A leucine on a loop of the target, with three heavy-chain residues gathered around it, was the most distinctive feature of this antibody's binding site. The target was translation initiation factor IF-1 from Candidatus Nasuia deltocephalinicola, and the binder was an antibody Fv. All structures here were computed, so every effect on binding is a prediction and none was measured.

Target sequence: MYNKSDIINKKKGLKTSEAKVIECLPGNIYKVLLKNNKNPITGYLSGNMVRNYIKLIKDDIVIVEFSLLDSNRCRIVFRK

Starting Fv: VH: QVQLQESGPGLVKPSETLSLTCTVSGFPVNSYSLHWVRQAPGKGLEWLGVIFDSGKKHYNTPFTSRLTISVDTSKNQFSLKLSSVTAADTAVYYCARSLFGSFDHWGQGTLVTVSS VL: EIVLTQSPDFQSVTPKEKVTITCRASQSVGDDLHWYQQKPDQSPKLLIKHADILQSGIPSRFSGSGSGTDFTLTINSLEAEDAATYYCQQSYELPVTFGQGTKLEIK

Binder residues carry the prefix H: (heavy chain) or L: (light chain) and are numbered sequentially along each chain. Target residues have no prefix.

That leucine was L69. In the starting model, H:H35 and H:F52 lay against it, and H:S33 hydrogen-bonded to its backbone. Nearby, R73 met H:S31, H:Y32 and H:D53, while H:F100 of CDR-H3 reached across Y44, D70, R73, C74 and R75. CDR-L3 touched K12 and L68. Each candidate was made from, and compared with, the best design so far, called the reference.

The first candidate, H:D53->S in CDR-H2, made the modelled interaction far weaker. The aspartate had hydrogen-bonded to the S71 side chain and the backbone of S71 and N72, and had formed a salt bridge with R73. Serine is shorter and uncharged, so it probably could not maintain this network, although the variant had no reliable placement on the target in which to check.

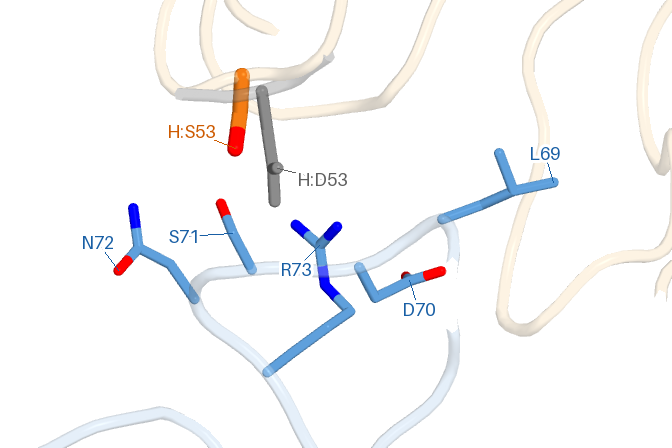
H:D53->S, laid onto the reference pose near S71, N72 and R73, with the old side chain gray, the new one orange and target residues blue. Here and below, any dashes link polar atoms that lie close in one sampled model; a bond that most other predictions lack is treated as absent in the text.

With H:Y32->P in CDR-H1, predicted binding was sharply reduced. The tyrosine had rested against R73, and no dependable complex emerged without it. Proline removes the aromatic ring and also restricts the backbone, so it may have disturbed the neighbors H:S31 and H:S33, both of which hydrogen-bonded to the target.

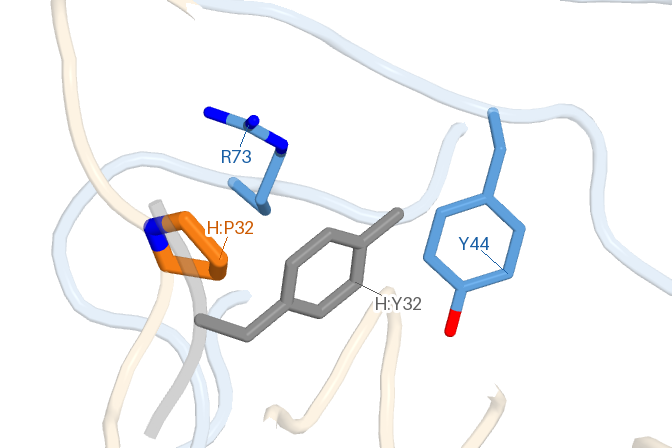
H:Y32->P, shown with target residues Y44 and R73.

H:L99->E in CDR-H3 was predicted to be severely damaging. The leucine had only grazed D70 and R73, which hardly accounts for so large an effect, and the variant's position on the target was uncertain. Glutamate might have been repelled by D70, or its charge may have been costly to shield from water where a hydrophobic side chain had been.

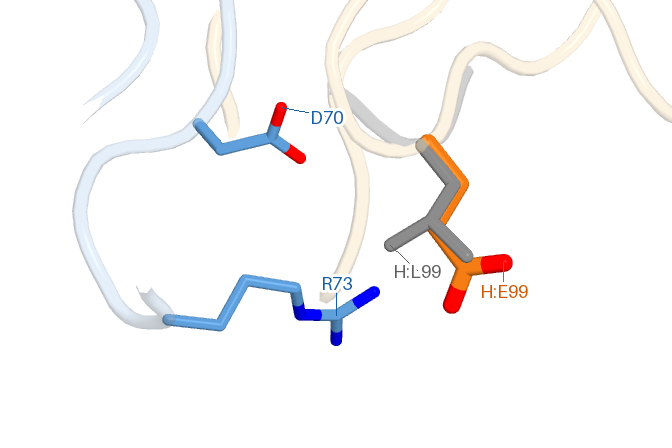
H:L99->E beside target residues D70 and R73.

The next candidate paired H:K56->S in CDR-H2 with L:H50->Y in CDR-L2, and the modelled interface deteriorated badly. The lysine had made no consistent contact, and the histidine had only brushed R75. The pair gave no trustworthy bound structure. A larger ring near R75 might have caused crowding, but the contacts did not show which mutation was responsible.

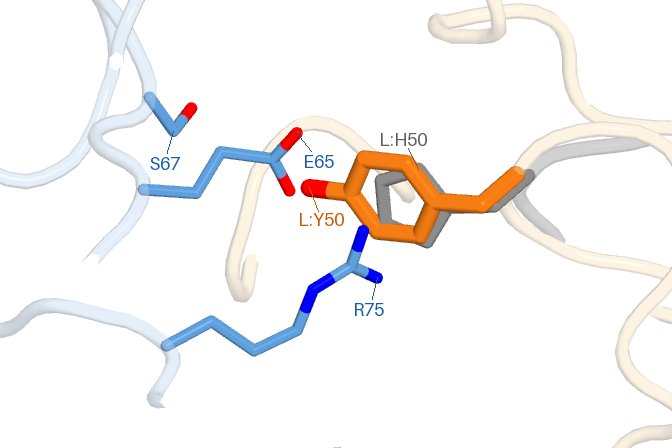
L:H50->Y with target residues E65, S67 and R75.

H:G101->T in CDR-H3 greatly reduced predicted binding, leaving the starting design as the reference. The glycine had lain just within reach of S67, L69 and D70, whereas the threonine variant could not be placed with confidence. A glycine with little contact can still matter, because it leaves room and permits backbone angles that a branched residue resists. Either property could have been needed here.

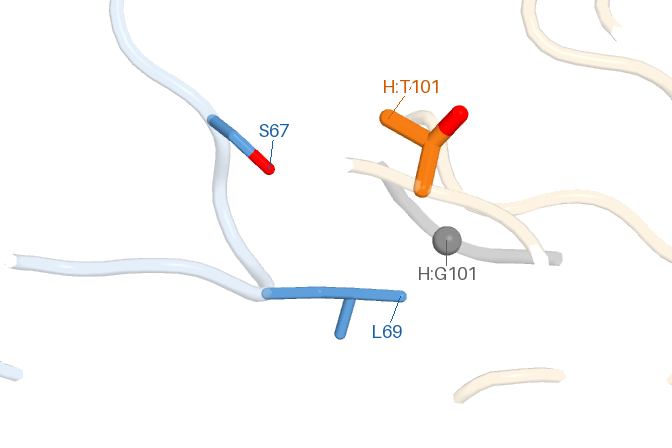
H:G101->T next to target residues S67 and L69.

One position earlier, H:F100->L made the modelled interaction stronger. Leucine kept the packing against Y44, D70, R73 and C74 and the backbone hydrogen bond to D70, but gave up contact with R75. Elsewhere, H:L99 settled against Y44 and L:D31 formed a salt bridge with R75, while H:D53 lost its bridge to R73. The smaller hydrophobic side chain plausibly let the surrounding loops fit more closely. This candidate became the reference.

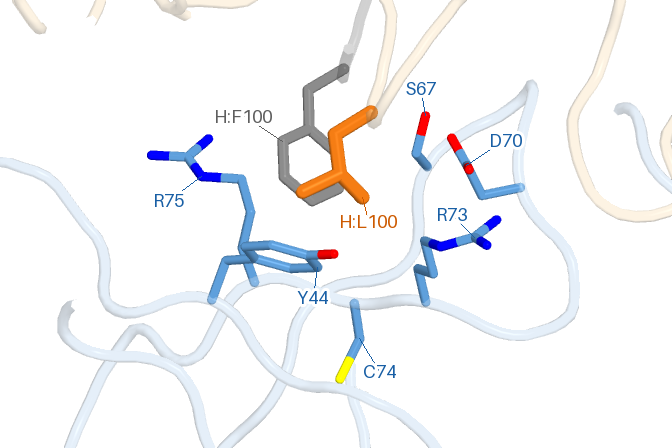
H:F100->L among target residues Y44, D70, R73, C74 and R75.

On that background, H:D53->N reduced predicted binding and was not kept. The aspartate had packed against S71 and hydrogen-bonded to both its side chain and its backbone. Asparagine made hydrogen bonds to S71 and N72 but lost the packing and the bond to the S71 backbone. Since this reference already lacked the R73 salt bridge, the result suggested that the carboxylate also mattered as a hydrogen-bond acceptor.

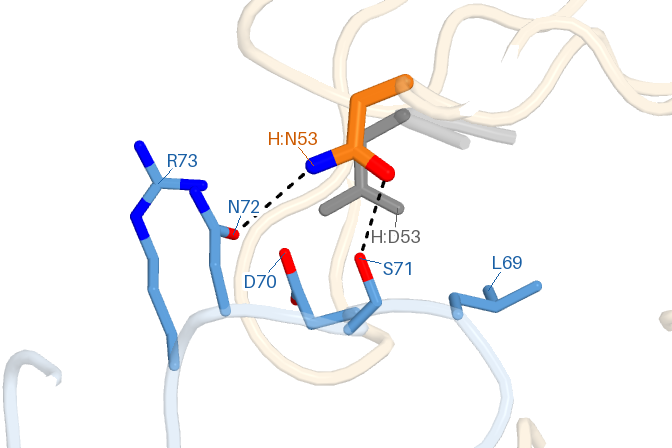
H:D53->N alongside the target segment from L69 to R73.

Predicted binding was essentially unchanged by H:S98->T in CDR-H3. Serine had made only glancing contact with L69 and D70, while threonine, with its extra methyl group, packed against L69. That leucine was already well surrounded, which may explain why the added contact brought no clear benefit. The reference kept its serine.

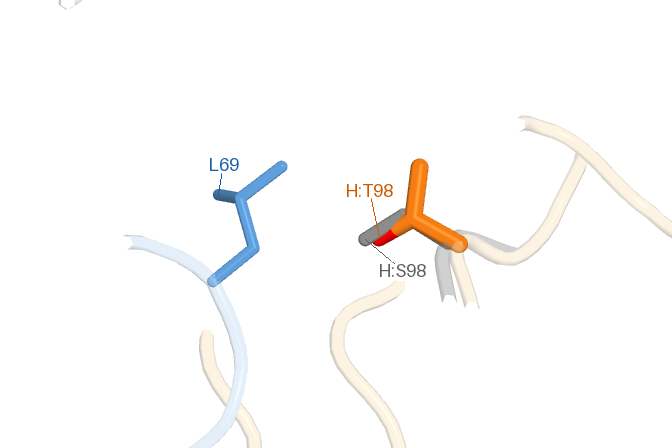
H:S98->T near target residue L69.

When H:F52->L in CDR-H2 was combined with L:S91->A in CDR-L3, the modelled interface improved. The phenylalanine had touched both I8 and L69, and leucine retained only L69. On the light chain, a serine that had skimmed L68 became an alanine packed against L69. The salt bridge between H:D53 and R73 also returned. Compact nonpolar groups from both chains may have made a better seat for L69, but neither mutation was tested alone. Both were carried forward in the new reference.

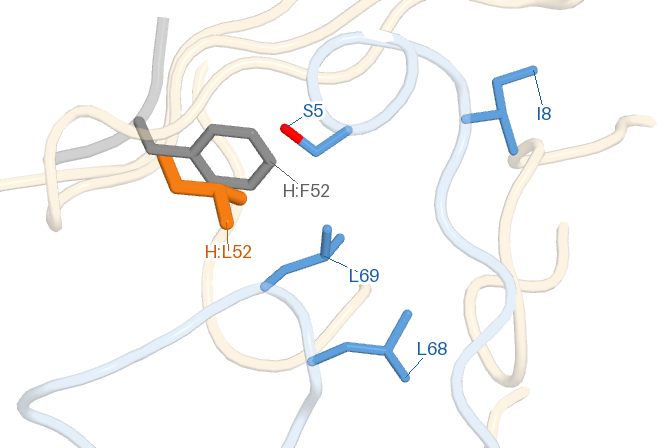
H:F52->L with target residues S5, I8, L68 and L69.

H:S33->L together with L:H50->D left the modelled interaction much weaker, and both were discarded. The serine had hydrogen-bonded to the L69 backbone, and in this reference the histidine leaned on R75. No convincing arrangement was found for the variant. Leucine's side chain cannot make that hydrogen bond and needs more space, which offers one explanation. Aspartate near R75 might look attractive, but its own effect could not be separated out.

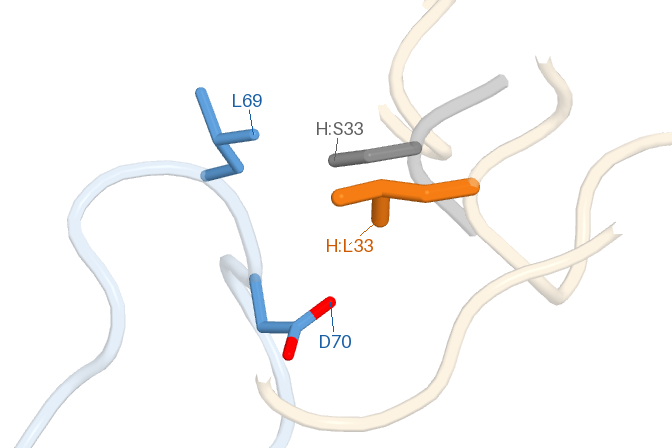
H:S33->L beside target residues L69 and D70.

L:I53->D in CDR-L2 was predicted to be advantageous. Isoleucine had simply rested against G47, in a helical part of the target. Aspartate preserved that contact and added a hydrogen bond to the G47 backbone and a salt bridge with R51, while H:L100 gained packing against R75. An accessible backbone beside an arginine apparently suited a short acidic side chain better than a hydrophobic one. This candidate took over as the reference.

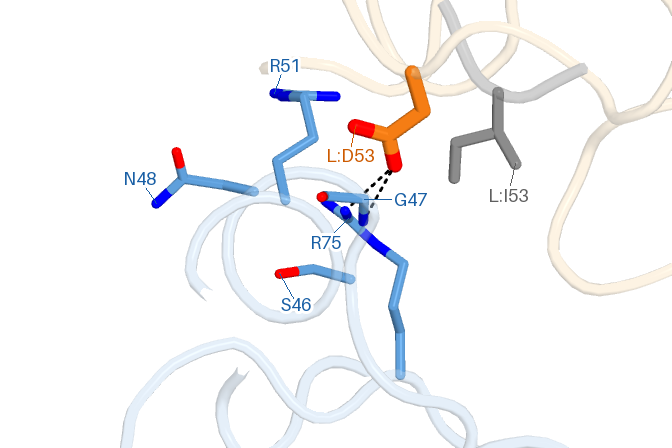
L:I53->D among target residues S46, G47, N48 and R51.

H:S31->E in CDR-H1 left predicted binding about where it was, and was not adopted. The backbone hydrogen bond to R73 persisted, and glutamate added a salt bridge to the same residue. R73 already had an acidic partner in H:D53, so another may have done little more than repay the cost of immobilizing a flexible, well-hydrated side chain.

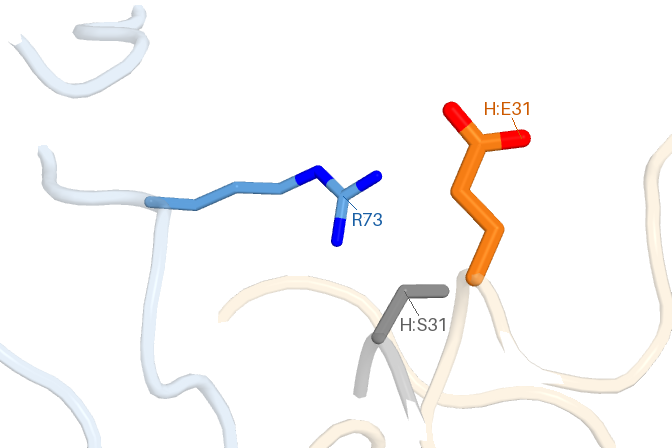
H:S31->E and target residue R73.

At the same position, H:S31->W was predicted to be tolerated, with no gain to displace the reference. Tryptophan made the same backbone hydrogen bond to R73 and added nothing else. The similar results for serine, glutamate and tryptophan suggested that this position contributed mainly through its main chain.

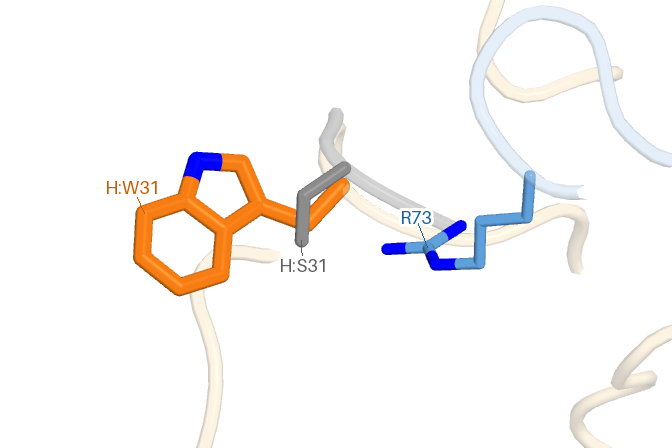
H:S31->W and target residue R73.

A candidate carrying H:S54->R in CDR-H2 and H:G101->L showed a steep deterioration of the modelled interface and was set aside. The serine had scarcely reached S71, while the glycine by now made a backbone hydrogen bond to S67. The variant's binding mode was unresolved. Leucine at H:101 may have posed the same problem as threonine had, though the long, positive arginine could also have contributed.

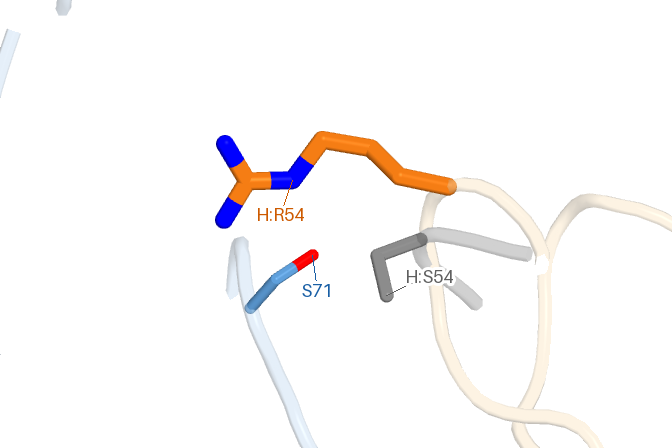
H:S54->R, laid onto the reference pose, near target residue S71.

Combining H:Y32->F with L:L94->F in CDR-L3 made the modelled interaction neither clearly stronger nor weaker, so the reference stood. Phenylalanine at H:32 lay against R73 as tyrosine had, suggesting that the hydroxyl was dispensable. At L:94, the ring kept the contact with L68 and extended to L69. As with H:S98->T, extra contact with L69 came without an evident net gain.

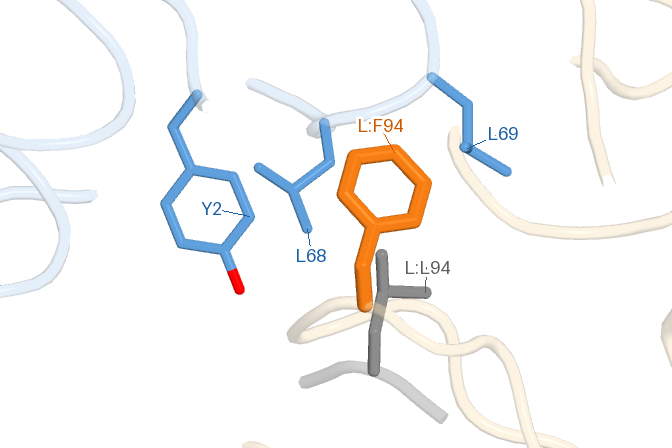
L:L94->F with target residues Y2, L68 and L69.

H:G101->Y, made together with L:D31->H in CDR-L1, was predicted to be highly damaging. Tyrosine packed against L69 but lost the backbone hydrogen bond to S67. Histidine lay against K11 and L14, escaping the aspartate's unfavorable proximity to E65 but giving up its salt bridge with R75.

The whole Fv shifted. L:L54 gained a backbone hydrogen bond to R51, L:Y92 met L68 and L:L94 met L69, while H:Y32 left R73 and both H:S33 and H:H35 lost their hold on L69. Bulk at H:101 may have pushed the heavy chain out of place, in keeping with the other replacements of this glycine, although the two mutations were not separated. Neither was kept.

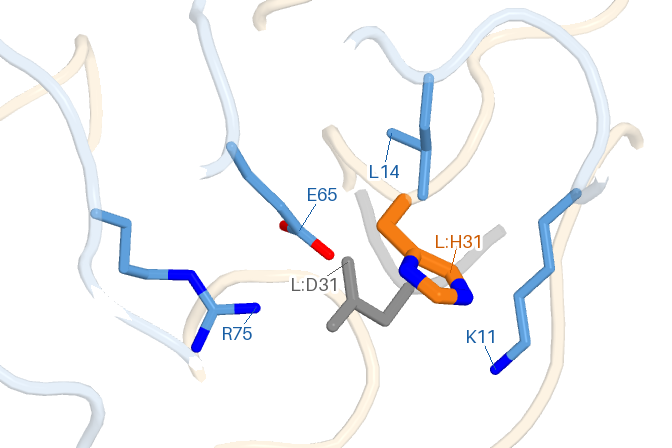
L:D31->H among target residues K11, L14, E65 and R75.

With L:H50->Q, the modelled interface held steady, and the reference was retained. Glutamine packed against R75 just as histidine had. A polar side chain of similar reach therefore seemed sufficient, with no need for a ring. This did not settle the effects of tyrosine or aspartate here, since each had come with a second mutation.

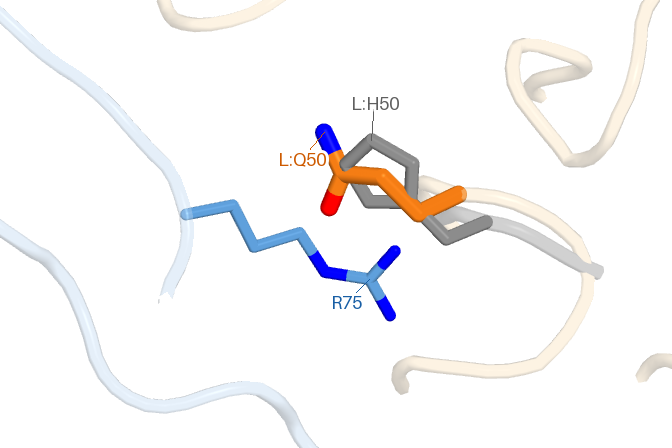
L:H50->Q beside target residue R75.

Predicted binding was reduced when H:D53->K was paired with L:D31->Y. The heavy-chain aspartate, despite lying near the acidic D70, had packed against D70 and S71, hydrogen-bonded to S71 and formed a salt bridge with R73. Lysine lost these contacts and put a positive charge close to R73. On the light chain, tyrosine exchanged the R75 salt bridge for faint contact with L14, E65 and R75, and L:A91 came away from L69. Removing acidic partners from both arginines probably explained the decline, though each mutation's share was unknown.

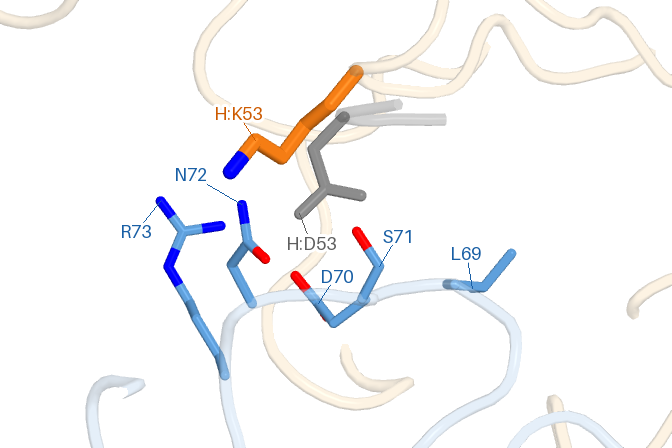
H:D53->K alongside target residues D70, S71, N72 and R73.

The best design overall carried H:F52->L, H:F100->L, L:I53->D and L:S91->A. Its modelled interaction was far stronger than that of the starting Fv, and its interface was predicted with confidence.

Final Fv: VH: QVQLQESGPGLVKPSETLSLTCTVSGFPVNSYSLHWVRQAPGKGLEWLGVILDSGKKHYNTPFTSRLTISVDTSKNQFSLKLSSVTAADTAVYYCARSLLGSFDHWGQGTLVTVSS VL: EIVLTQSPDFQSVTPKEKVTITCRASQSVGDDLHWYQQKPDQSPKLLIKHADDLQSGIPSRFSGSGSGTDFTLTINSLEAEDAATYYCQQAYELPVTFGQGTKLEIK

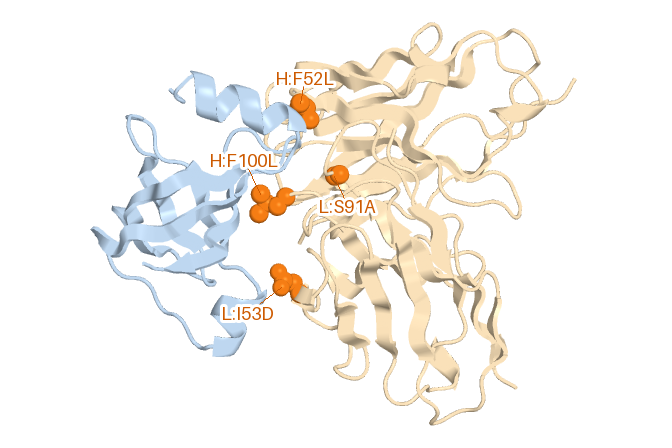
The whole final complex, with the target pale blue, the binder pale orange and the side chains that differ from the start as orange spheres.

Taken together, the predictions favored a binder that fitted closely around the target loop from S67 to N72 and offered acidic partners to the nearby arginines. Around L69, they favored H:H35 with the compact nonpolar pair H:L52 and L:A91, and a small hydrogen-bonding residue at H:33. In CDR-H3 they favored leucine at H:99 against Y44, leucine over phenylalanine at H:100, and glycine at H:101. Aspartate suited H:53 facing S71 and R73, and L:53 facing G47 and R51. It probably also suited L:31 facing R75, though that position was changed only in pairs. An aromatic ring at H:32 and histidine or glutamine at L:50 supplied packing against R73 and R75, while H:31, H:98 and L:94 allowed some variation without gain. The changes to avoid, according to the models, were any added side chain at H:101, a negative charge at H:99, proline at H:32 and loss of the carboxylate at H:53.